# Nanobody variants against a fungal HPt domain-containing protein

Target, an HPt domain-containing protein from Fungi incertae sedis: MASDDIVDHSIFDQLLEMDEDDEERSFSRDIVLNYFEQAETTFASMDNSLGAKDLPSLSRLGHFLKGSSAALGLTKVKASCEKIQHYGNLKDEHGSGSISEDEALKRIGALLAQTKEEYREAEDYLKKFYASA

Starting nanobody (numbered sequentially along the chain): EVQLVESGGGLVQTGDSLRLSCAASGSTFIPYAMAWFRQAPGKQRELVARVEKDGRIYYADFAKVRFTISRDTAKQTVYLQMSSLRPEDTAVYYCAVVVDFPVYWGQGTQVTVSS

The predicted pose of the binder on its target:
Amino acid sequence: MASDDIVDHSIFDQLLEMDEDDEERSFSRDIVLNYFEQAETTFASMDNSLGAKDLPSLSRLGHFLKGSSAALGLTKVKASCEKIQHYGNLKDEHGSGSISEDEALKRIGALLAQTKEEYREAEDYLKKFYASA
Amino acid sequence: EVQLVESGGGLVQTGDSLRLSCAASGSTFIPYAMAWFRQAPGKQRELVARVEKDGRIYYADFAKVRFTISRDTAKQTVYLQMSSLRPEDTAVYYCAVVVDFPVYWGQGTQVTVSS
Repeated sequence: MASDDIVDHSIFDQLLEMDEDDEERSFSRDIVLNYFEQAETTFASMDNSLGAKDLPSLSRLGHFLKGSSAALGLTKVKASCEKIQHYGNLKDEHGSGSISEDEALKRIGALLAQTKEEYREAEDYLKKFYASA
Repeated sequence: EVQLVESGGGLVQTGDSLRLSCAASGSTFIPYAMAWFRQAPGKQRELVARVEKDGRIYYADFAKVRFTISRDTAKQTVYLQMSSLRPEDTAVYYCAVVVDFPVYWGQGTQVTVSS
């Protein structure tokens, strides 16, 4: 599996510059571990908001995870979170056309499952990266 | 949005000292880390020094003796005191800041050390 499809190294490698002379890579490792914790918490909050049909919260959570995922170069997770953000605002996946509340909830339900799979792929890749370091 | 303003670069002689500063604005919270990098002509950008939120400091081997990083958290400003400058220290020096996840970069300040 090509690593650039999972993590955009033109972005992620900027973080790696911060600890390039540290064989343990403690600085970037801590940042990535903190991201994992935030992502797990965010997914749990999304599950709760979906069960409560709370579209405004889903949009806010999607926006939040999109930003942190973009900053680490997790392209797939970023893209999926952007769609969740749009659906939570009752917009289509491009943010332009309107969709109903029922349709938004349906799409977010399916997309949240996909987003968790994309996150798991990135998590596995990054854990292997730091284990071989 | 974080903005970085670097200053203090210039042309100096071998043996001189310089103090670089970088002020981070646009945020009220303490950055996770502030750092200095340098990029000499034809070389890759390299870390010079980093100061972390908890005060922990890291220096590259070439900087350990001659350079000192310090921070004023109230002003969100990081400094690099460079002493005993050598021609091989000639480079563009960049400020970098990590607020939570993204790395913010300054535009760089030129340091030129002549014989």

All structures and binding outcomes here came from computed predictions of the interface, not from measurements.

## 1. Position 52 in CDR2

Aspartate in place of the nanobody's Glu52 was predicted to impair binding. Both side chains lay against the target's Phe27, so the contacts did not explain the loss, though the shorter one may have covered the ring less well. The starting design remained the current lead.

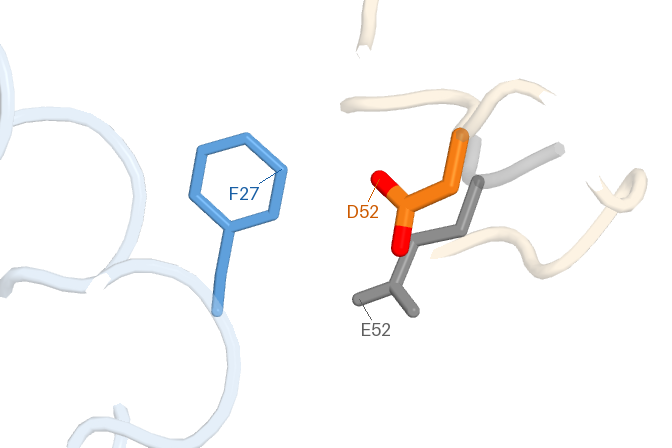
Aspartate in place of Glu52 near Phe27, with the old side chain gray, the new one orange and the target's residues blue. Only one of the repeated predictions is pictured each time, with dashes for its possible hydrogen bonds; some don't hold up in repeat predictions, and the text doesn't count them.

## 2. Position 33 in CDR1

Isoleucine in place of Ala33 was computed to be highly unfavorable. Alanine had rested against the target's Phe27, whereas the variant could not be placed reliably on the target. A branched side chain may have needed more room than was available, but that remained uncertain. Ala33 stayed.

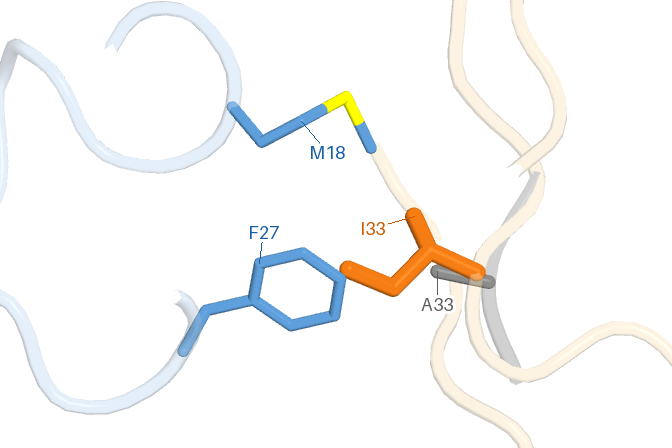
Isoleucine in place of Ala33, laid onto the earlier design's pose, with the target's Met18 and Phe27.

## 3. Position 102 in CDR3

Phenylalanine in place of Pro102 was predicted to improve binding. Each residue touched the target's Ala71, leaving no obvious cause in the contacts. Removing proline's backbone constraint may have let the loop settle better. This variant became the current lead.

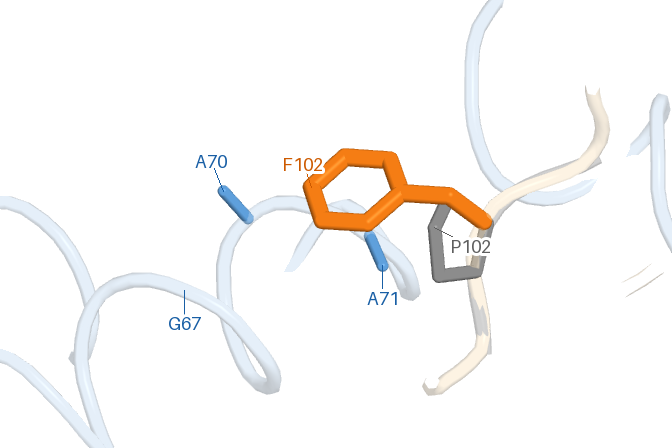
Phenylalanine in place of Pro102, with the target's Gly67, Ala70 and Ala71.

## 4. Position 58 in CDR2

Histidine in place of Tyr58 brought a predicted gain. Tyrosine had leaned on Asp21, in a target loop, and hydrogen-bonded to its backbone. Histidine kept the contact but bonded to the side chain instead, suggesting that its smaller, polar ring suited the carboxylate. His58 joined Phe102 in the current lead.

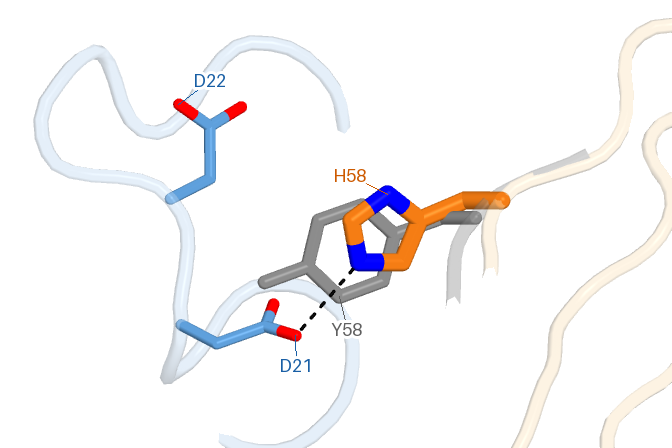
Histidine in place of Tyr58, with the target's Asp21 and Asp22.

## 5. Position 50 in CDR2

Tryptophan in place of Arg50 was predicted to diminish binding sharply. Arginine had hydrogen-bonded to the backbone of the target's Met18 while lying against Met18 and Phe27. Tryptophan met Ser26 and Phe27 instead, and the pose shifted.

The nanobody's Ala35 lost Met18, Phe37 lost Glu17, and the salt bridge from Arg45 to Glu17 broke. Its Glu46 and Glu52 also approached the like charges of the target's Asp21 and Asp30, respectively. A new contact from Val98 to the target's Ile31 evidently could not compensate, and Arg50 was retained.

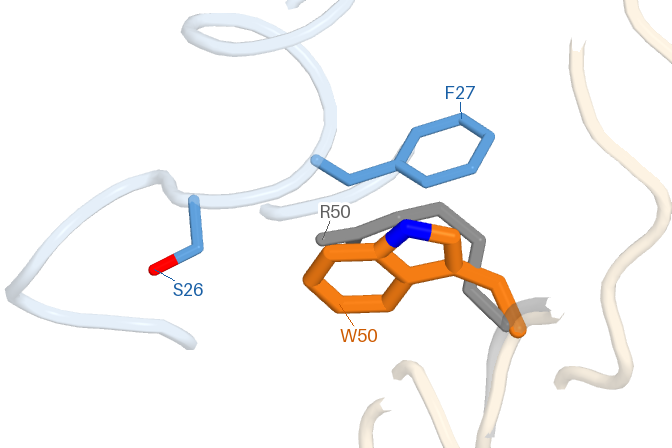
Tryptophan in place of Arg50, with the old binder laid onto the new pose and the target's Ser26 and Phe27 drawn.

## 6. Position 50 in CDR2

Isoleucine in place of Arg50 gave a predicted loss. It still touched the target's Met18, but could not donate the hydrogen bond and no longer reached Phe27. Elsewhere, His58 lost its bond to the target's Asp21 and Trp105 lost contact with Glu17, although Phe101 picked up Leu72. The current lead was unchanged.

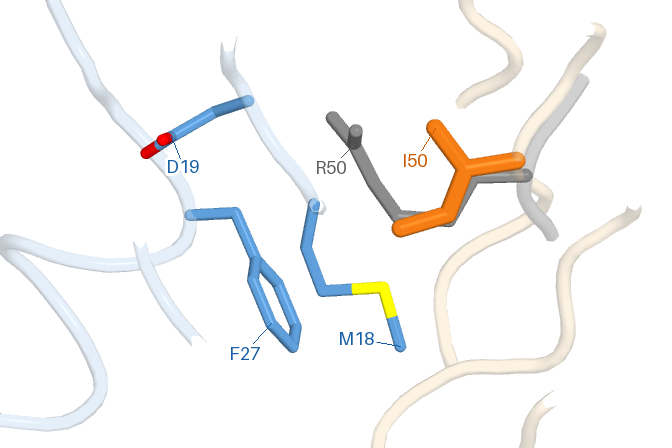
Isoleucine in place of Arg50, with the target's Met18, Asp19 and Phe27.

## 7. Position 50 in CDR2

Phenylalanine in place of Arg50 was predicted to impair binding severely. Like tryptophan, it lay against the target's Ser26 and Phe27 and gave up Met18. The nanobody also lost Leu47's backbone hydrogen bond to Glu20, His58's packing against Asp21 and Trp105's contact with Glu17. A rigid ring here appeared to unsettle the surrounding interface, and the replacement was dropped.

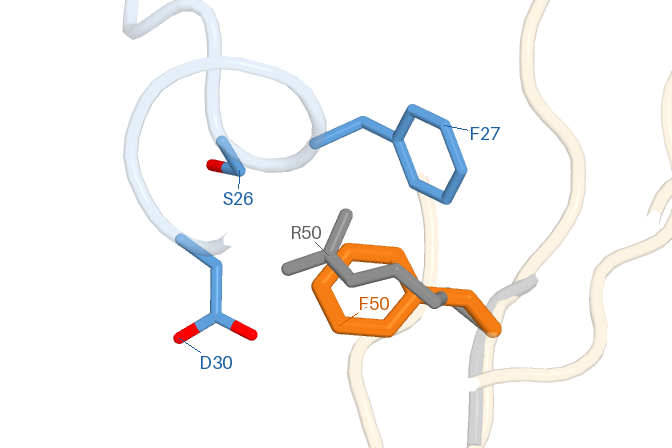
Phenylalanine in place of Arg50, with the old binder laid onto the new pose and the target's Ser26, Phe27 and Asp30 drawn.

## 8. Position 59 in CDR2

Phenylalanine in place of Tyr59 left predicted binding essentially unchanged. Either ring only grazed the target's Asp21, so the hydroxyl probably contributed little. The current lead kept tyrosine.

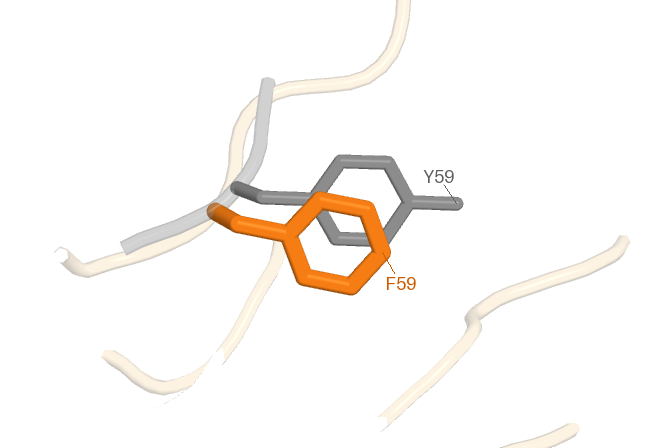
Phenylalanine in place of Tyr59, with no target residue near enough to be drawn.

## 9. Position 100 in CDR3

Tyrosine in place of Asp100 was computed to be unfavorable. Aspartate had only brushed the target's Ala71, while tyrosine hydrogen-bonded to Gln38 and rested against Phe64. These added contacts did not account for the result, although accommodating the ring may have carried a cost for the loop. Asp100 stayed.

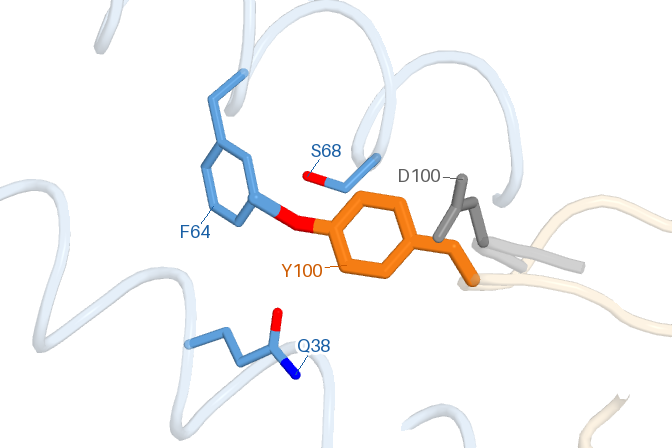
Tyrosine in place of Asp100, with the target's Gln38, Phe64 and Ser68.

## 10. Position 102 in CDR3

Alanine in place of Phe102 was predicted to boost binding. In the current lead, the ring had touched the target's Ala70 and Ala71. Alanine kept only Ala71, but the neighboring Phe101 gained contact with the target's Leu72, perhaps because the loop could sit closer. Ala102 was carried forward with His58.

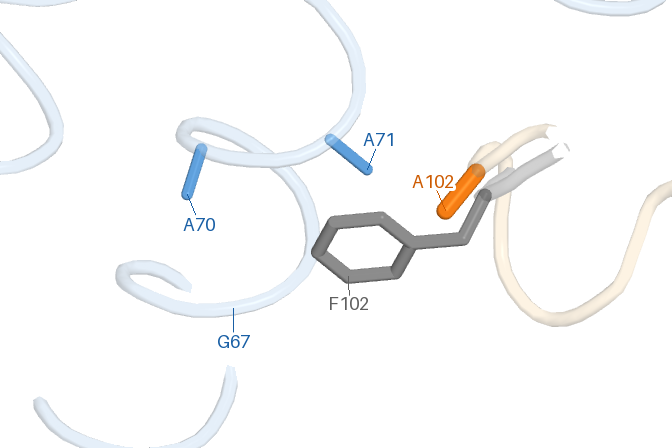
Alanine in place of Phe102, with the target's Gly67, Ala70 and Ala71.

## 11. Position 102 in CDR3

Leucine in place of Ala102 produced a large predicted loss. Both touched the target's Ala71, and the contacts offered no explanation. Size alone was an unlikely cause, since the larger phenylalanine had improved on proline, so shape may have mattered. Alanine was retained.

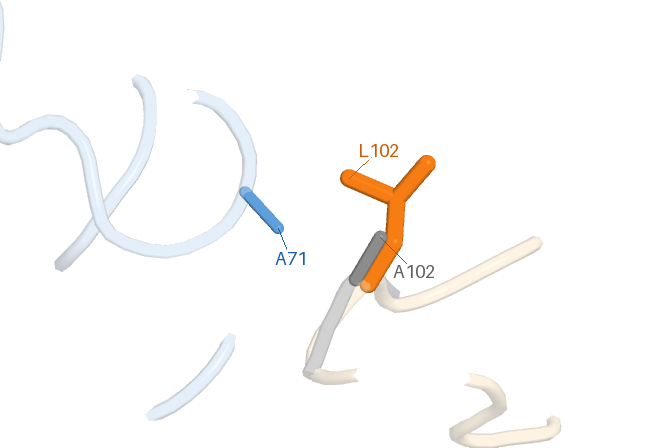
Leucine in place of Ala102, with the target's Ala71.

## 12. Position 33 in CDR1

Lysine in place of Ala33 was predicted to diminish binding greatly. Lysine kept alanine's contact with the target's Phe27, reached Met18 and hydrogen-bonded to its backbone, while Arg50 lost that same bond. The nanobody's Tyr32 also came away from Phe27 and Ile31, though Val103 gained Met18. As with isoleucine, a larger residue seemed to crowd the site, and Ala33 stayed.

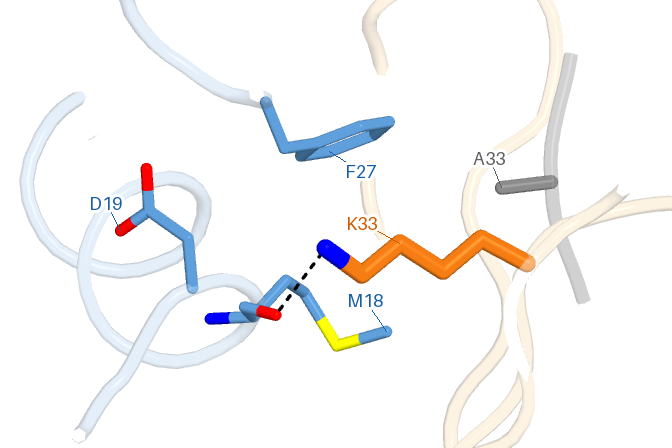
Lysine in place of Ala33, with the target's Met18, Asp19 and Phe27.

## 13. Position 59 in CDR2

Leucine in place of Tyr59 was computed to be neutral. Tyrosine's faint contact with the target's Asp21 disappeared, and leucine found no lasting partner, again suggesting a peripheral position. The replacement was not kept.

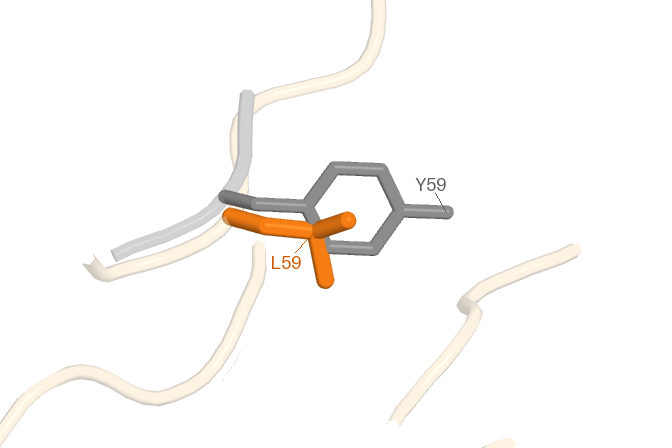
Leucine in place of Tyr59, with no target residue within drawing range.

## 14. Position 102 in CDR3

Methionine in place of Ala102 was predicted to impair binding. It touched the target's Ala71, just as alanine had, so the cause was unclear. Its flexibility may explain why it fared less poorly than the branched leucine. The current lead kept Ala102.

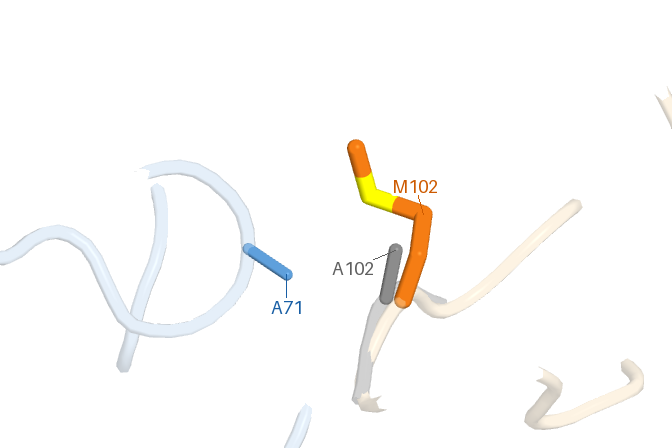
Methionine in place of Ala102, with the target's Ala71.

## 15. Position 100 in CDR3

Glutamine in place of Asp100 made no appreciable difference to predicted binding. Both made only glancing contact with the target's Ala71, which suggested that the negative charge mattered little here. Aspartate remained.

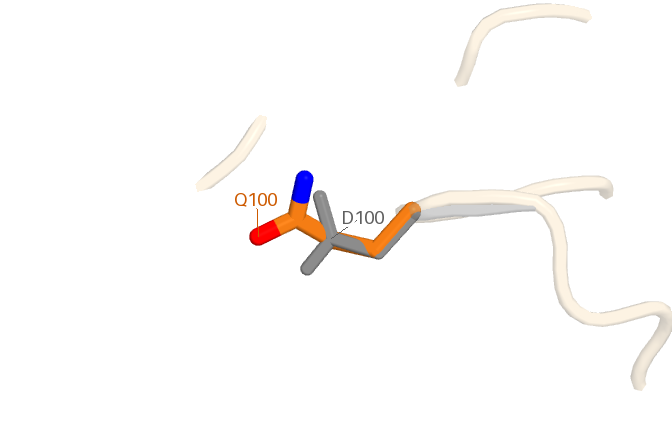
Glutamine in place of Asp100, with no target residue close enough to appear.

## 16. Position 50 in CDR2

Methionine in place of Arg50 was computed to be unfavorable. It preserved the contacts with the target's Met18 and Phe27 but lacked the hydrogen bond to the Met18 backbone, and His58 lost its hold on the target's Asp21. Every replacement at this position had forfeited the Met18 bond, implying that arginine's polar tip mattered as well as its reach. Arg50 stayed.

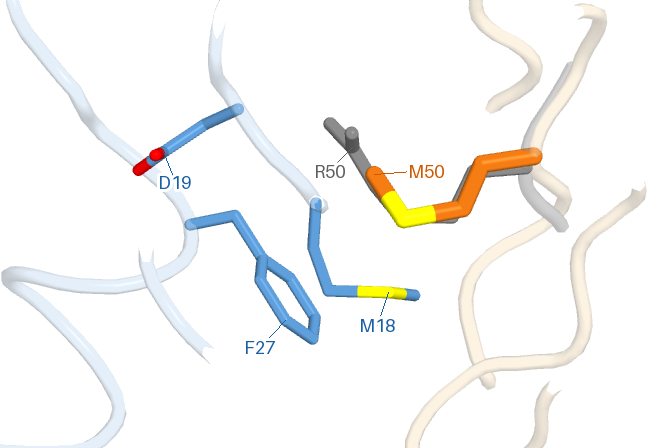
Methionine in place of Arg50, with the target's Met18, Asp19 and Phe27.

## 17. Position 101 in CDR3

Aspartate in place of Phe101 led to a predicted loss. The ring had nestled among the target's helical residues Ile31, Asn34, Tyr35, Gln38, Ser68 and Leu72, of which aspartate reached only Ile31. A short, charged side chain was probably a poor fit for this partly hydrophobic site. Phe101 was retained.

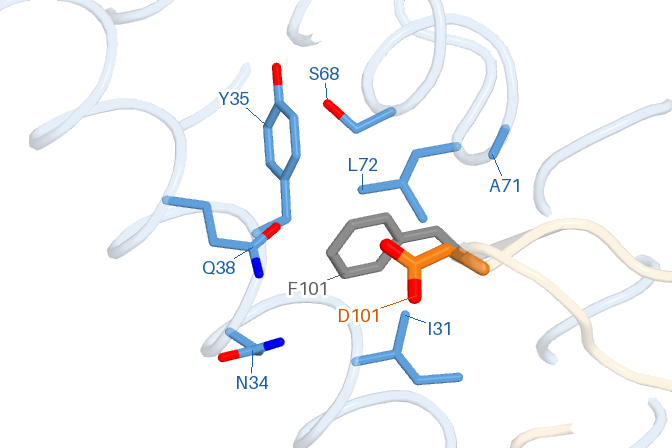
Aspartate in place of Phe101, with the target's Ile31, Asn34, Tyr35, Gln38, Ser68, Ala71 and Leu72.

## 18. Position 32 in CDR1

With arginine in place of Tyr32, predicted binding stayed about level. Tyrosine had lain against the target's Phe27 and Ile31. Arginine kept Ile31 and exchanged Phe27 for a hydrogen bond to Asn34, apparently an even trade. The current lead kept Tyr32.

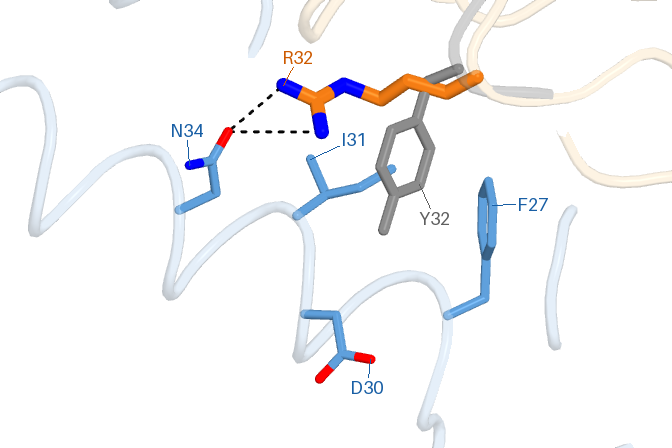
Arginine in place of Tyr32, with the target's Phe27, Asp30, Ile31 and Asn34.

## The final design and the target's preferences

The best design was variant 10, with histidine in place of Tyr58 and alanine in place of Pro102. It was predicted to bind far better than the starting nanobody, with a confidently modelled interface.

Final sequence: EVQLVESGGGLVQTGDSLRLSCAASGSTFIPYAMAWFRQAPGKQRELVARVEKDGRIHYADFAKVRFTISRDTAKQTVYLQMSSLRPEDTAVYYCAVVVDFAVYWGQGTQVTVSS

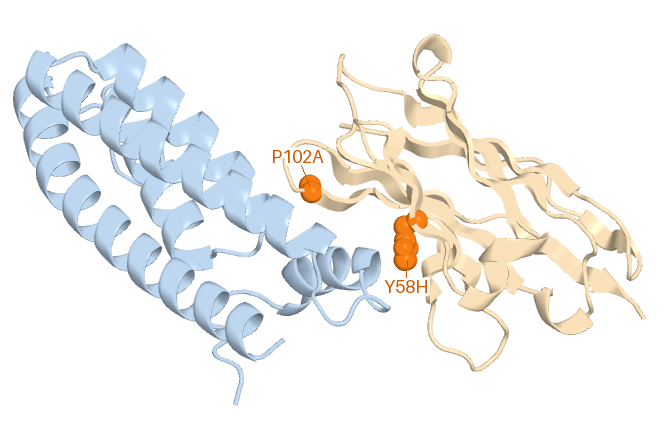
The final complex, with the target pale blue, the nanobody pale orange and the side chains that differ from the start as orange spheres.

The predictions favored close packing around the target's Met18 and Phe27, supplied by the nanobody's Ala33, Ala35, Phe37, Arg50, Glu52 and Val98. Position 33 did best small, position 52 preferred glutamate to aspartate, and position 50 called for arginine's length and hydrogen bond to the Met18 backbone.

Along the target's acidic stretch, histidine was favored over tyrosine opposite Asp21. The framework, left unvaried, also contributed: Arg45 formed a salt bridge with Glu17, Leu47 made a backbone hydrogen bond to Glu20, and Trp105 bonded to Gln14. In CDR3, Val103 covered the target's Gln14 and Leu15, and the predictions favored the ring of Phe101 between Ile31, Tyr35 and Leu72, with alanine beside it facing Ala71.

Nanobody positions 32, 59 and 100 tolerated some replacements without predicted gain. The predictions argued against larger residues at 33, hydrophobic and especially aromatic ones at 50, tyrosine at 100, aspartate at 101, and leucine or methionine at 102.